The binder covered a surface of bacterial glucose-1-phosphate thymidylyltransferase made of strands and adjoining loops, where a largely nonpolar stretch lay between clusters of charged side chains. All structures and outcomes described here, including any effect on binding, were predicted by computation and not measured.

Target sequence: MDSSGSGAFDPAAYLADLSVLLPHARGHATPWALTAGLVAILRAHLAGLGPDYRIDGEIAIHRQAAIEPHAVIKPPCVVGPGCFVGSFAYLRGGVFLADGAAVGPSVEVKSSILLKGAKIAHLSFVGDSLIGSGVNIEAGAMLANHRNERAEKEISVAIDGVKRRTGVEKFGALVGDRSRIGANAVLAPGTILAPDSIVARLALVDQDDGAPAR

Starting design: GDDDDDEEDEEEKAELIAAIREALEEMEADPGAVTGEDLSDLQLLLLKLAQVLKDNPKKRETIAEMASIAMDMYDKGENNFAELFDMLDELAR

The starting design, a 93-residue helical minibinder, met the target mainly through helix 2. Early in that helix, Glu37 lay near the target's Arg92 and Lys170. Ser40, Leu44 and Leu47 followed the target surface from Phe125 and Met142 to Val186 and Leu204, and Lys48 reached the target's Glu149 and Asp206. Helix 3 added contacts through Met71 and Asp75. Every mutation was made in the binder, and each variant was compared with the template, the best design up to that point.

## Variant 1: Asp41Ser, Leu44Pro, Lys48Ile

In helix 2, Asp41 had touched the target's Asn148, Leu44 had rested on Val186 and Ala188, and Lys48 had formed salt bridges with Glu149 and Asp206. The variant ranked far worse and could not be placed reliably on the target. Proline tends to break a helix and isoleucine cannot form salt bridges, so either might have been responsible.

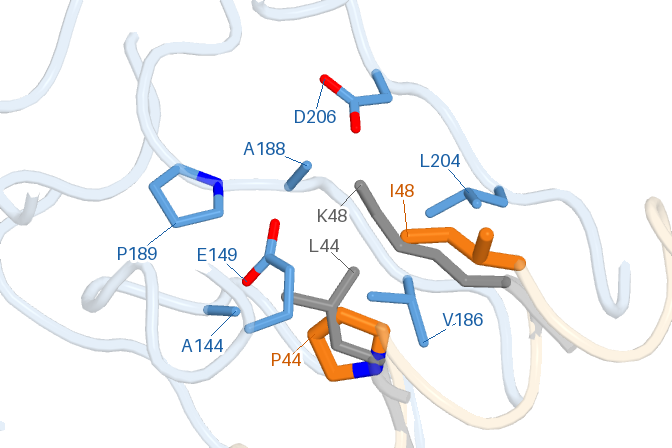
Leu44Pro and Lys48Ile, overlaid on the template's pose near target Glu149, Val186, Ala188 and Asp206, with old side chains gray, new ones orange and target residues blue. Here and below, any dashes link polar atoms that lie close in one sampled model; only those that persist from model to model count as bonds in the text.

## Variant 2: Lys48Leu

Besides its salt bridges, Lys48 had leaned on the target's Leu204 and lain near the like charges of Arg147 and Arg150. With leucine there, the design ranked far worse, and its placement became uncertain. Pairing with the target's acidic residues apparently mattered more than any repulsion from its arginines.

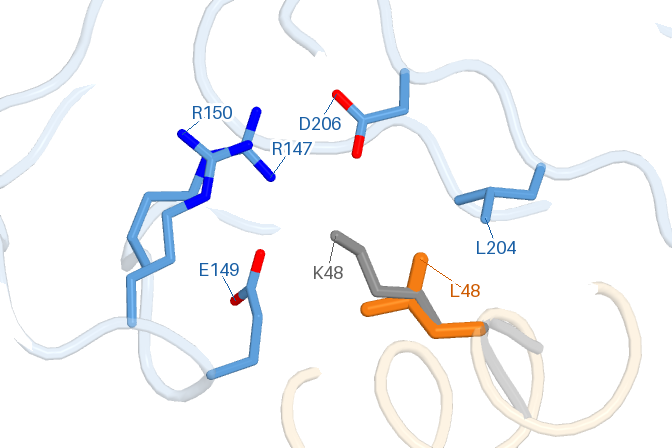
Lys48Leu, overlaid on the template's pose near target Arg147, Glu149, Arg150 and Asp206.

## Variant 3: Glu37His, Ser40Leu

Glu37 had made salt bridges to the target's Arg92 and Lys170 and a hydrogen bond to Asn145, while Ser40 had sat against Phe125 and Met142. This pair ranked far worse, yielding no dependable model of the complex. Histidine removed the negative charge and leucine may have overfilled a small space, but the effects were not separated.

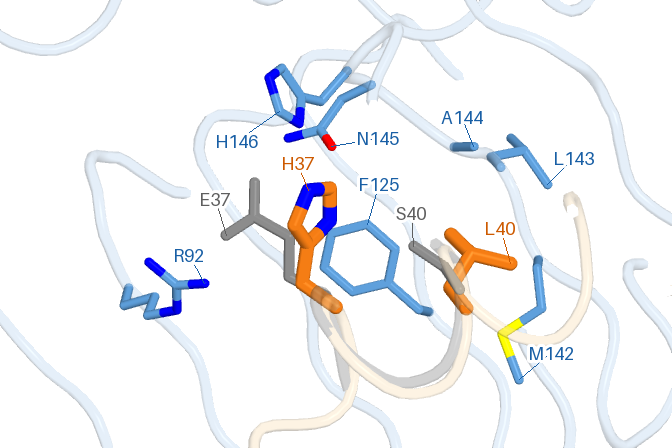
Glu37His and Ser40Leu, overlaid on the template's pose near target Arg92, Phe125, Met142 and Asn145.

## Variant 4: Val34Thr

Val34, in the loop before helix 2, had no lasting contact with the target. The threonine variant ranked far worse, with no clear binding position. Contacts did not explain this. A polar group may have unsettled the loop, or the starting design's predicted fit may simply have been fragile, which would also qualify the other large losses.

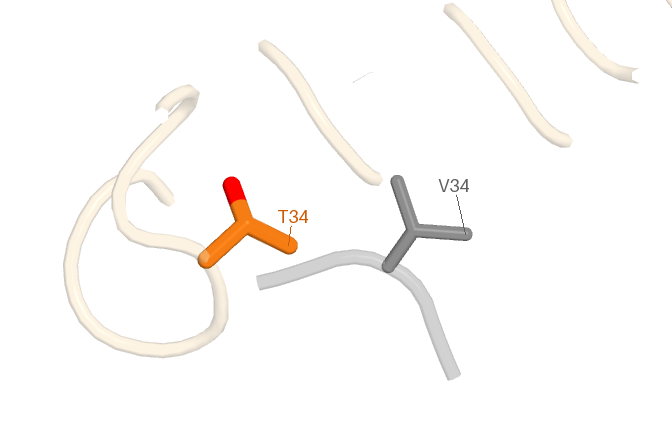
Val34Thr, overlaid on the template's pose, with no target residue near enough to draw.

## Variant 5: Ser40Tyr, Leu47Val, Lys48Arg

Ser40 had faced the target's Phe125 and Met142, Leu47 had lain on Val186 and Leu204, and Lys48 had paired with Glu149 and Asp206. The combination ranked far worse, and its orientation on the target was unresolved. Crowding by tyrosine was plausible, although valine's poor fit to helices or arginine's larger charged head could also have contributed.

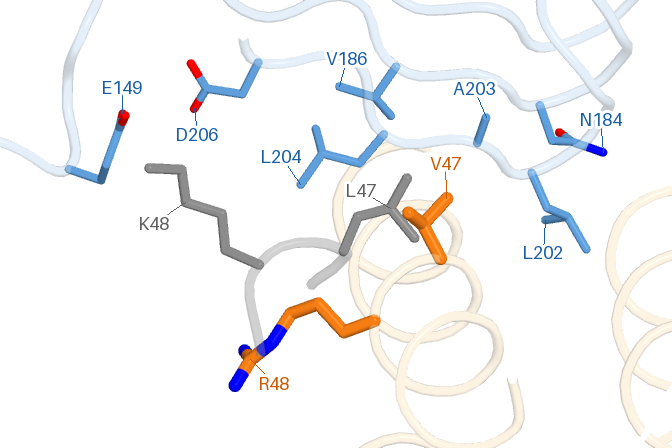
Leu47Val and Lys48Arg near target Glu149, Val186, Leu204 and Asp206.

## Variant 6: Thr35Arg, Leu44Ala, Tyr74Asn

Loop residue Thr35 had grazed the target's Arg92 and Glu108, and Tyr74 in helix 3 had brushed Ser106 and Glu108. Leu44 had covered Val186 and Ala188. Mutating all three gave a design that ranked far worse and lacked a credible bound arrangement. Alanine probably left the nonpolar patch underfilled, though the other mutations may have shared the cost.

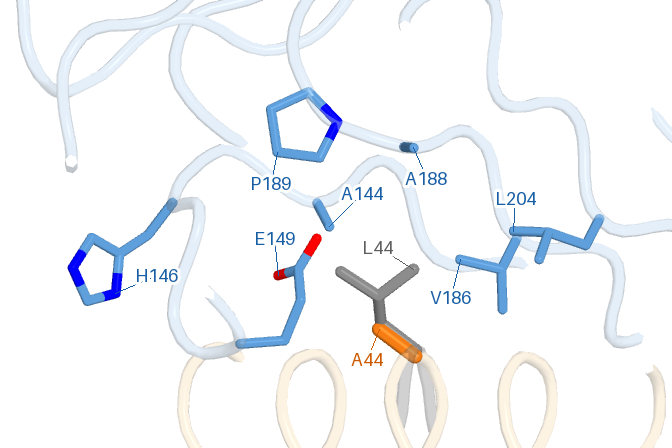
Leu44Ala, overlaid on the template's pose near target Ala144, Val186, Ala188 and Pro189.

## Variant 7: Leu45Tyr

Leu45, in helix 2, had rested against the target's Glu149. Tyrosine ranked far worse, and the prediction did not settle on a binding position. The aromatic ring may have been too bulky beside this target loop.

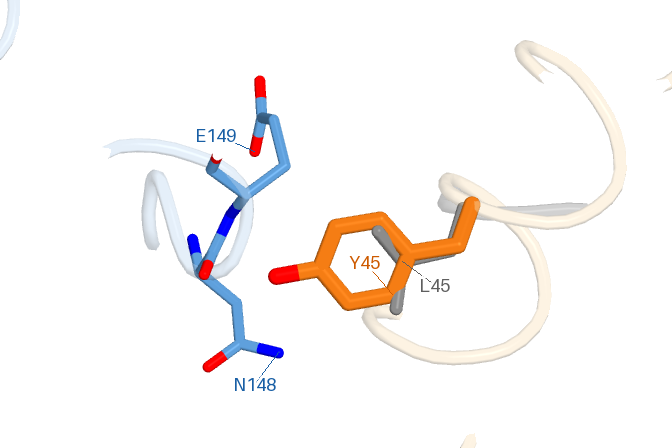
Leu45Tyr, overlaid on the template's pose near target Asn148 and Glu149.

## Variant 8: Glu37Asp, Gln51Tyr, Met71Leu

Glu37 had bridged the target's Arg92 and Lys170, Gln51 had touched Leu204, and Met71 had spread over Leu123, Gly140 and Met142. The result ranked far worse, without a trustworthy interface. Aspartate kept the charge but may have been too short to reach both partners, while tyrosine and leucine each changed the shape of another contact.

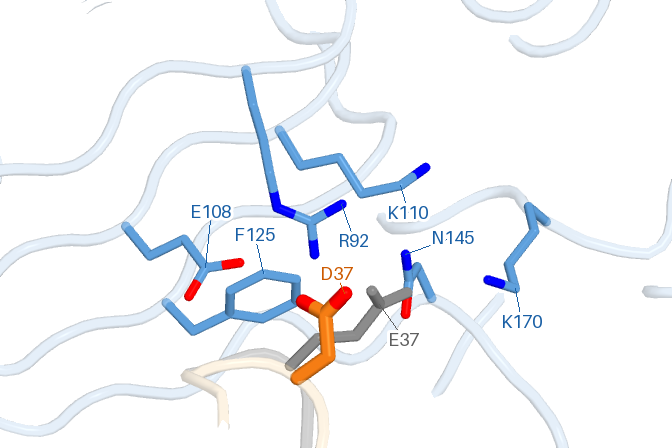
Glu37Asp, overlaid on the template's pose near target Arg92, Lys110, Asn145 and Lys170.

## Variant 9: Glu15Arg, Asp55Asn

Neither Glu15 in helix 1 nor Asp55 in the loop after helix 2 had consistently touched the target. The variant ranked better and became the template. The new residues also made no persistent contact, so the gain had no direct explanation at the interface. Both reduced the negative charge of a very acidic binder, which may have helped.

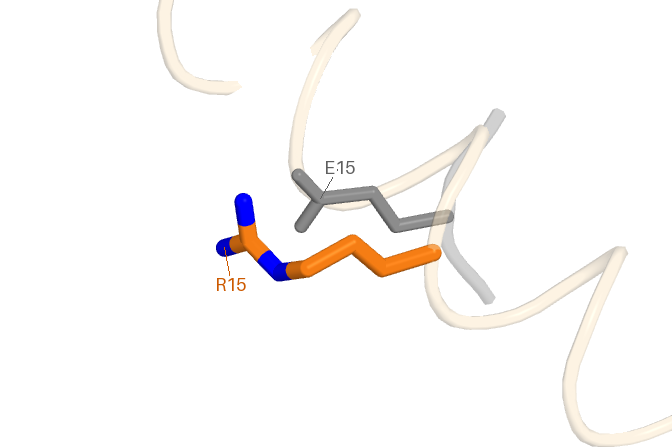
Glu15Arg, with no target residue near enough to draw.

## Variant 10: Glu37Ser, Leu44Pro, Leu45Glu

Glu37 had held the target's Arg92, Lys170 and Asn145, Leu44 had sat on Val186 and Ala188, and Leu45 had adjoined Glu149. Against the new template this design ranked far worse, and no reliable complex emerged. Lost salt bridges, a proline within the helix and an acid beside the target's Glu149 were all possible causes.

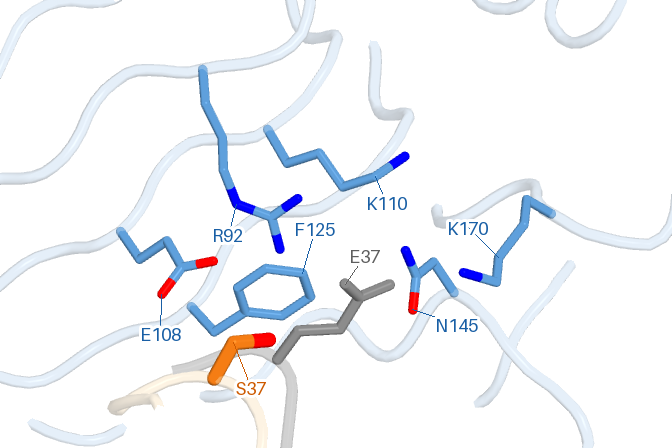
Glu37Ser, overlaid on the template's pose near target Arg92, Asn145 and Lys170.

## Variant 11: Leu16Arg, Leu45Glu, Lys48Arg

Leu16 in helix 1 had just reached the target's Glu149, which Leu45 and Lys48 both touched, and Lys48 had paired with Asp206. The variant ranked far worse, leaving the binder's position in doubt. Glutamate may have repelled the target's Glu149, and arginine at 16 may have disturbed the binder's own packing. Arginine at 48 was never tested alone.

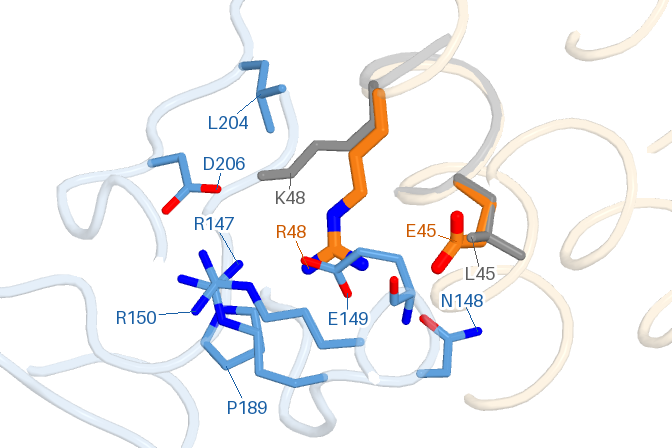
Lys48Arg and Leu45Glu, overlaid on the template's pose near target Arg147, Glu149, Arg150 and Asp206.

## Variant 12: Asp41Asn

Asp41 had lain against the target's Asn148. Exchanging the acid for its amide gave a design that ranked worse. Asparagine kept the same contact, so the contacts offered no explanation, though the negative charge may have been useful in this template.

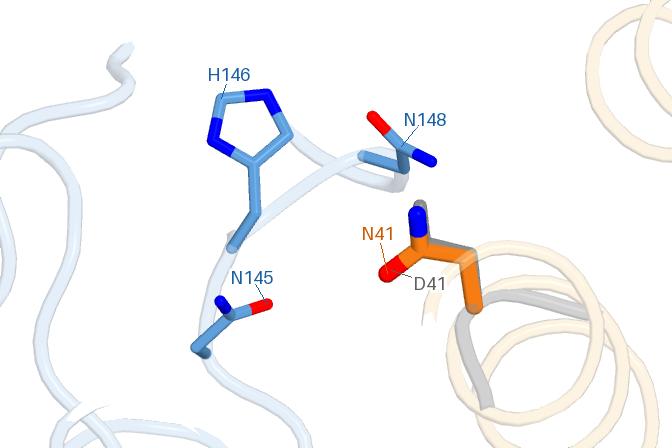
Asp41Asn near target Asn145, His146 and Asn148.

## Variant 13: Leu47Ala

Leu47 had lain across the target's Val186 and Leu204. The alanine variant ranked better and was carried forward. Alanine still touched both residues, and the binder's Leu44 now also reached the target's Ala144. A smaller side chain that suits helices probably allowed helix 2 to sit closer.

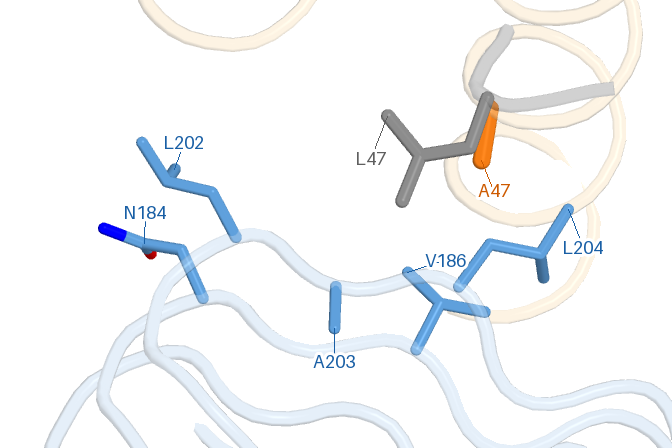
Leu47Ala near target Val186, Leu202 and Leu204.

## Variant 14: Glu37Leu, Leu44Phe, Asp75Leu

Glu37 had retained its salt bridges to the target's Arg92 and Lys170, Leu44 had nestled among Ala144, Val186, Ala188 and Pro189, and Asp75 had touched Leu123. This more hydrophobic design ranked far worse and had no convincing placement. Leucine could not pair with the basic residues and phenylalanine may have crowded its site, but neither effect was isolated.

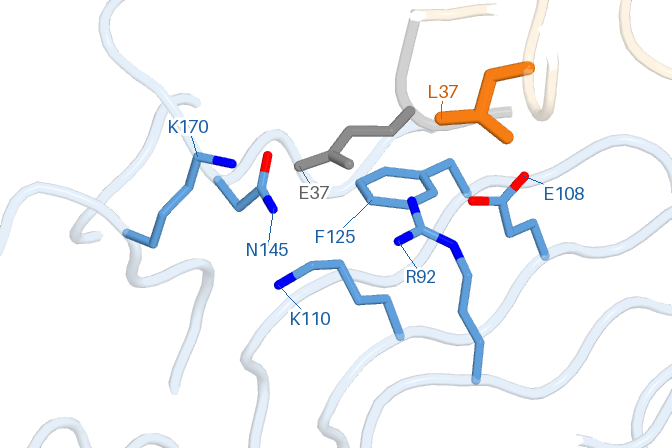
Glu37Leu, overlaid on the template's pose near target Arg92, Lys110 and Lys170.

## Variant 15: Ala23Leu, Leu39Met, Asp41Asn

Ala23 in helix 1 had made no regular target contact, whereas Leu39 had rested on the target's Met142 and Asp41 on Asn148. The variant ranked better, and all three mutations entered the template. Leu23 stayed clear of the target, Met39 only grazed Met142, and Asn41 lightly touched His146 and Asn148, so the contacts did not account for the gain. Since Asp41Asn alone had ranked worse earlier, the benefit may have come from the other mutations, perhaps through packing within the binder, or from the changed context.

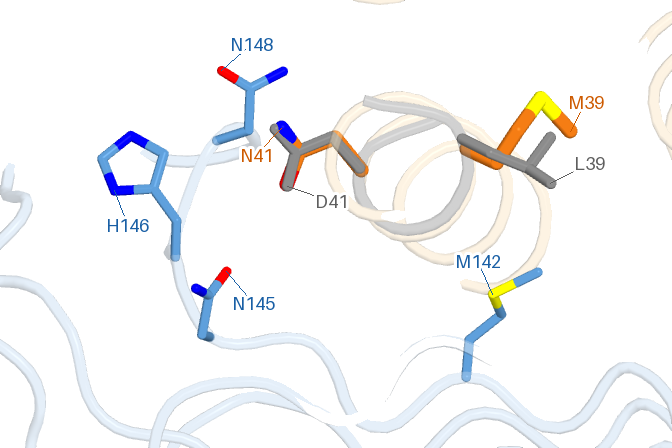
Asp41Asn and Leu39Met near target Met142, His146 and Asn148.

## Variant 16: Gly32Glu

Gly32, in the loop before helix 2, had no sustained contact with the target. The variant ranked about the same, and the template was kept. Glutamate made no such contact either, suggesting an exposed position with room for a side chain.

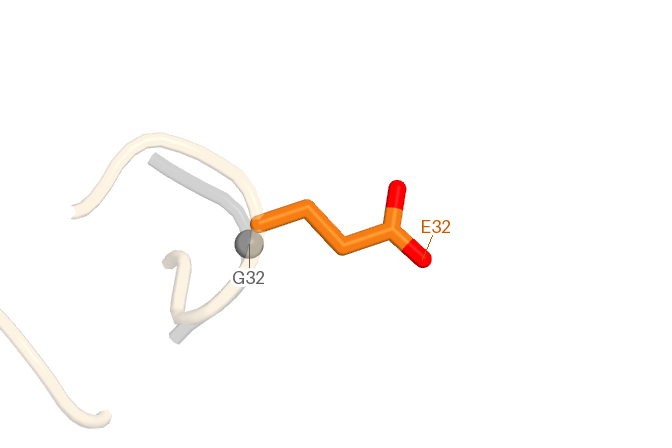
Gly32Glu, with no target residue near enough to draw.

## Variant 17: Leu45Thr

Leu45 had remained against the target's Glu149. With threonine the design ranked better, and it became the template. Thr45 preserved the contact, and the binder's Leu44 now touched Glu149 as well. A compact, uncharged side chain probably let this target loop approach more closely, consistent with the earlier result for tyrosine.

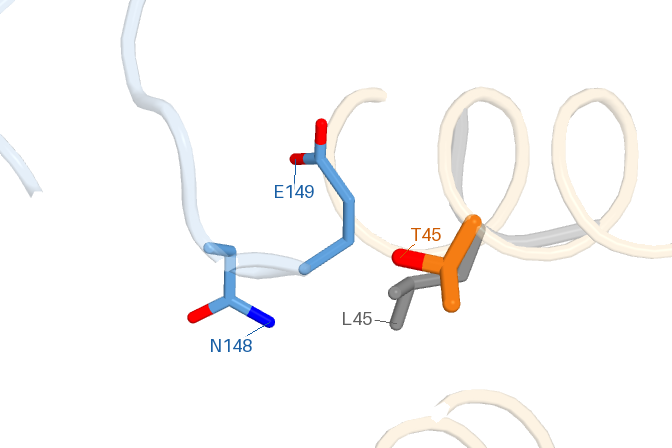
Leu45Thr near target Asn148 and Glu149.

## Variant 18: Asn41Tyr

Asn41 had sat against the target's Asn148. The tyrosine variant ranked far worse, although it formed a hydrogen bond to the target's Asn145 and lay against His146 and Asn148. The added contacts did not explain the loss. The ring may have crowded the loop or interfered with the binder's Glu37, whose partners included Asn145.

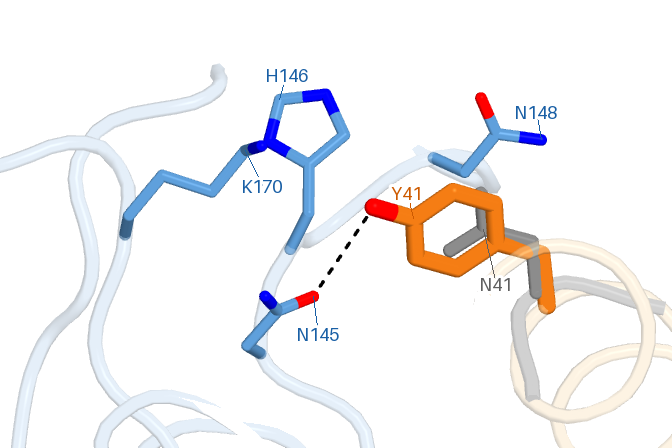
Asn41Tyr near target Asn145, His146, Asn148 and Lys170.

## The final design and the target's preferences

The best design was variant 17, which carried Glu15Arg, Ala23Leu, Leu39Met, Asp41Asn, Leu45Thr, Leu47Ala and Asp55Asn. It ranked far better than the starting design, and its interface was predicted with confidence. In this model helix 1 also took part, with Arg15 hydrogen-bonding to the backbone of the target's Glu149 and Leu16 resting against that residue.

Final design: GDDDDDEEDEEEKARLIAAIRELLEEMEADPGAVTGEDMSNLQLTLAKLAQVLKNNPKKRETIAEMASIAMDMYDKGENNFAELFDMLDELAR

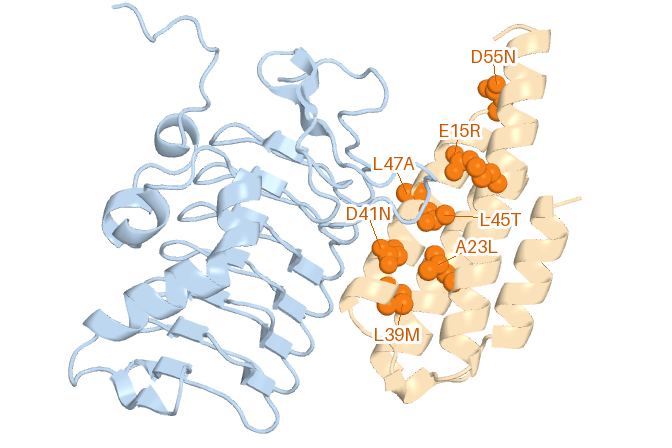
The final complex, with the target pale blue, the binder pale orange and side chains that differ from the start as orange spheres.

The predictions favored a helix held by complementary charges on either side of a nonpolar center. Glu37 paired with the target's Arg92 and Lys170, beside a backbone hydrogen bond from Gly36 to the target's Glu108, and Lys48 paired with the target's Asp206. Between them, small Ser40 fitted against the target's Phe125, Met142 and Ala144, and Leu44 filled the patch around Val186, Ala188 and Pro189. Gln43 and Met71 also covered the target's Met142, and Asp75 touched its Leu123. Only Lys48 among these was mutated alone, so the case for keeping the others rested on their contacts and on combined mutations.

Around this core, the predictions favored compact side chains: alanine at 47, threonine at 45, and aspartate or asparagine at 41. They disfavored tyrosine at 41 or 45, a hydrophobic replacement for Lys48 and threonine at 34. Less certainly, they argued against bulk at 40, an acid at 45, and any replacement of Glu37 or Leu44, especially a proline within the helix.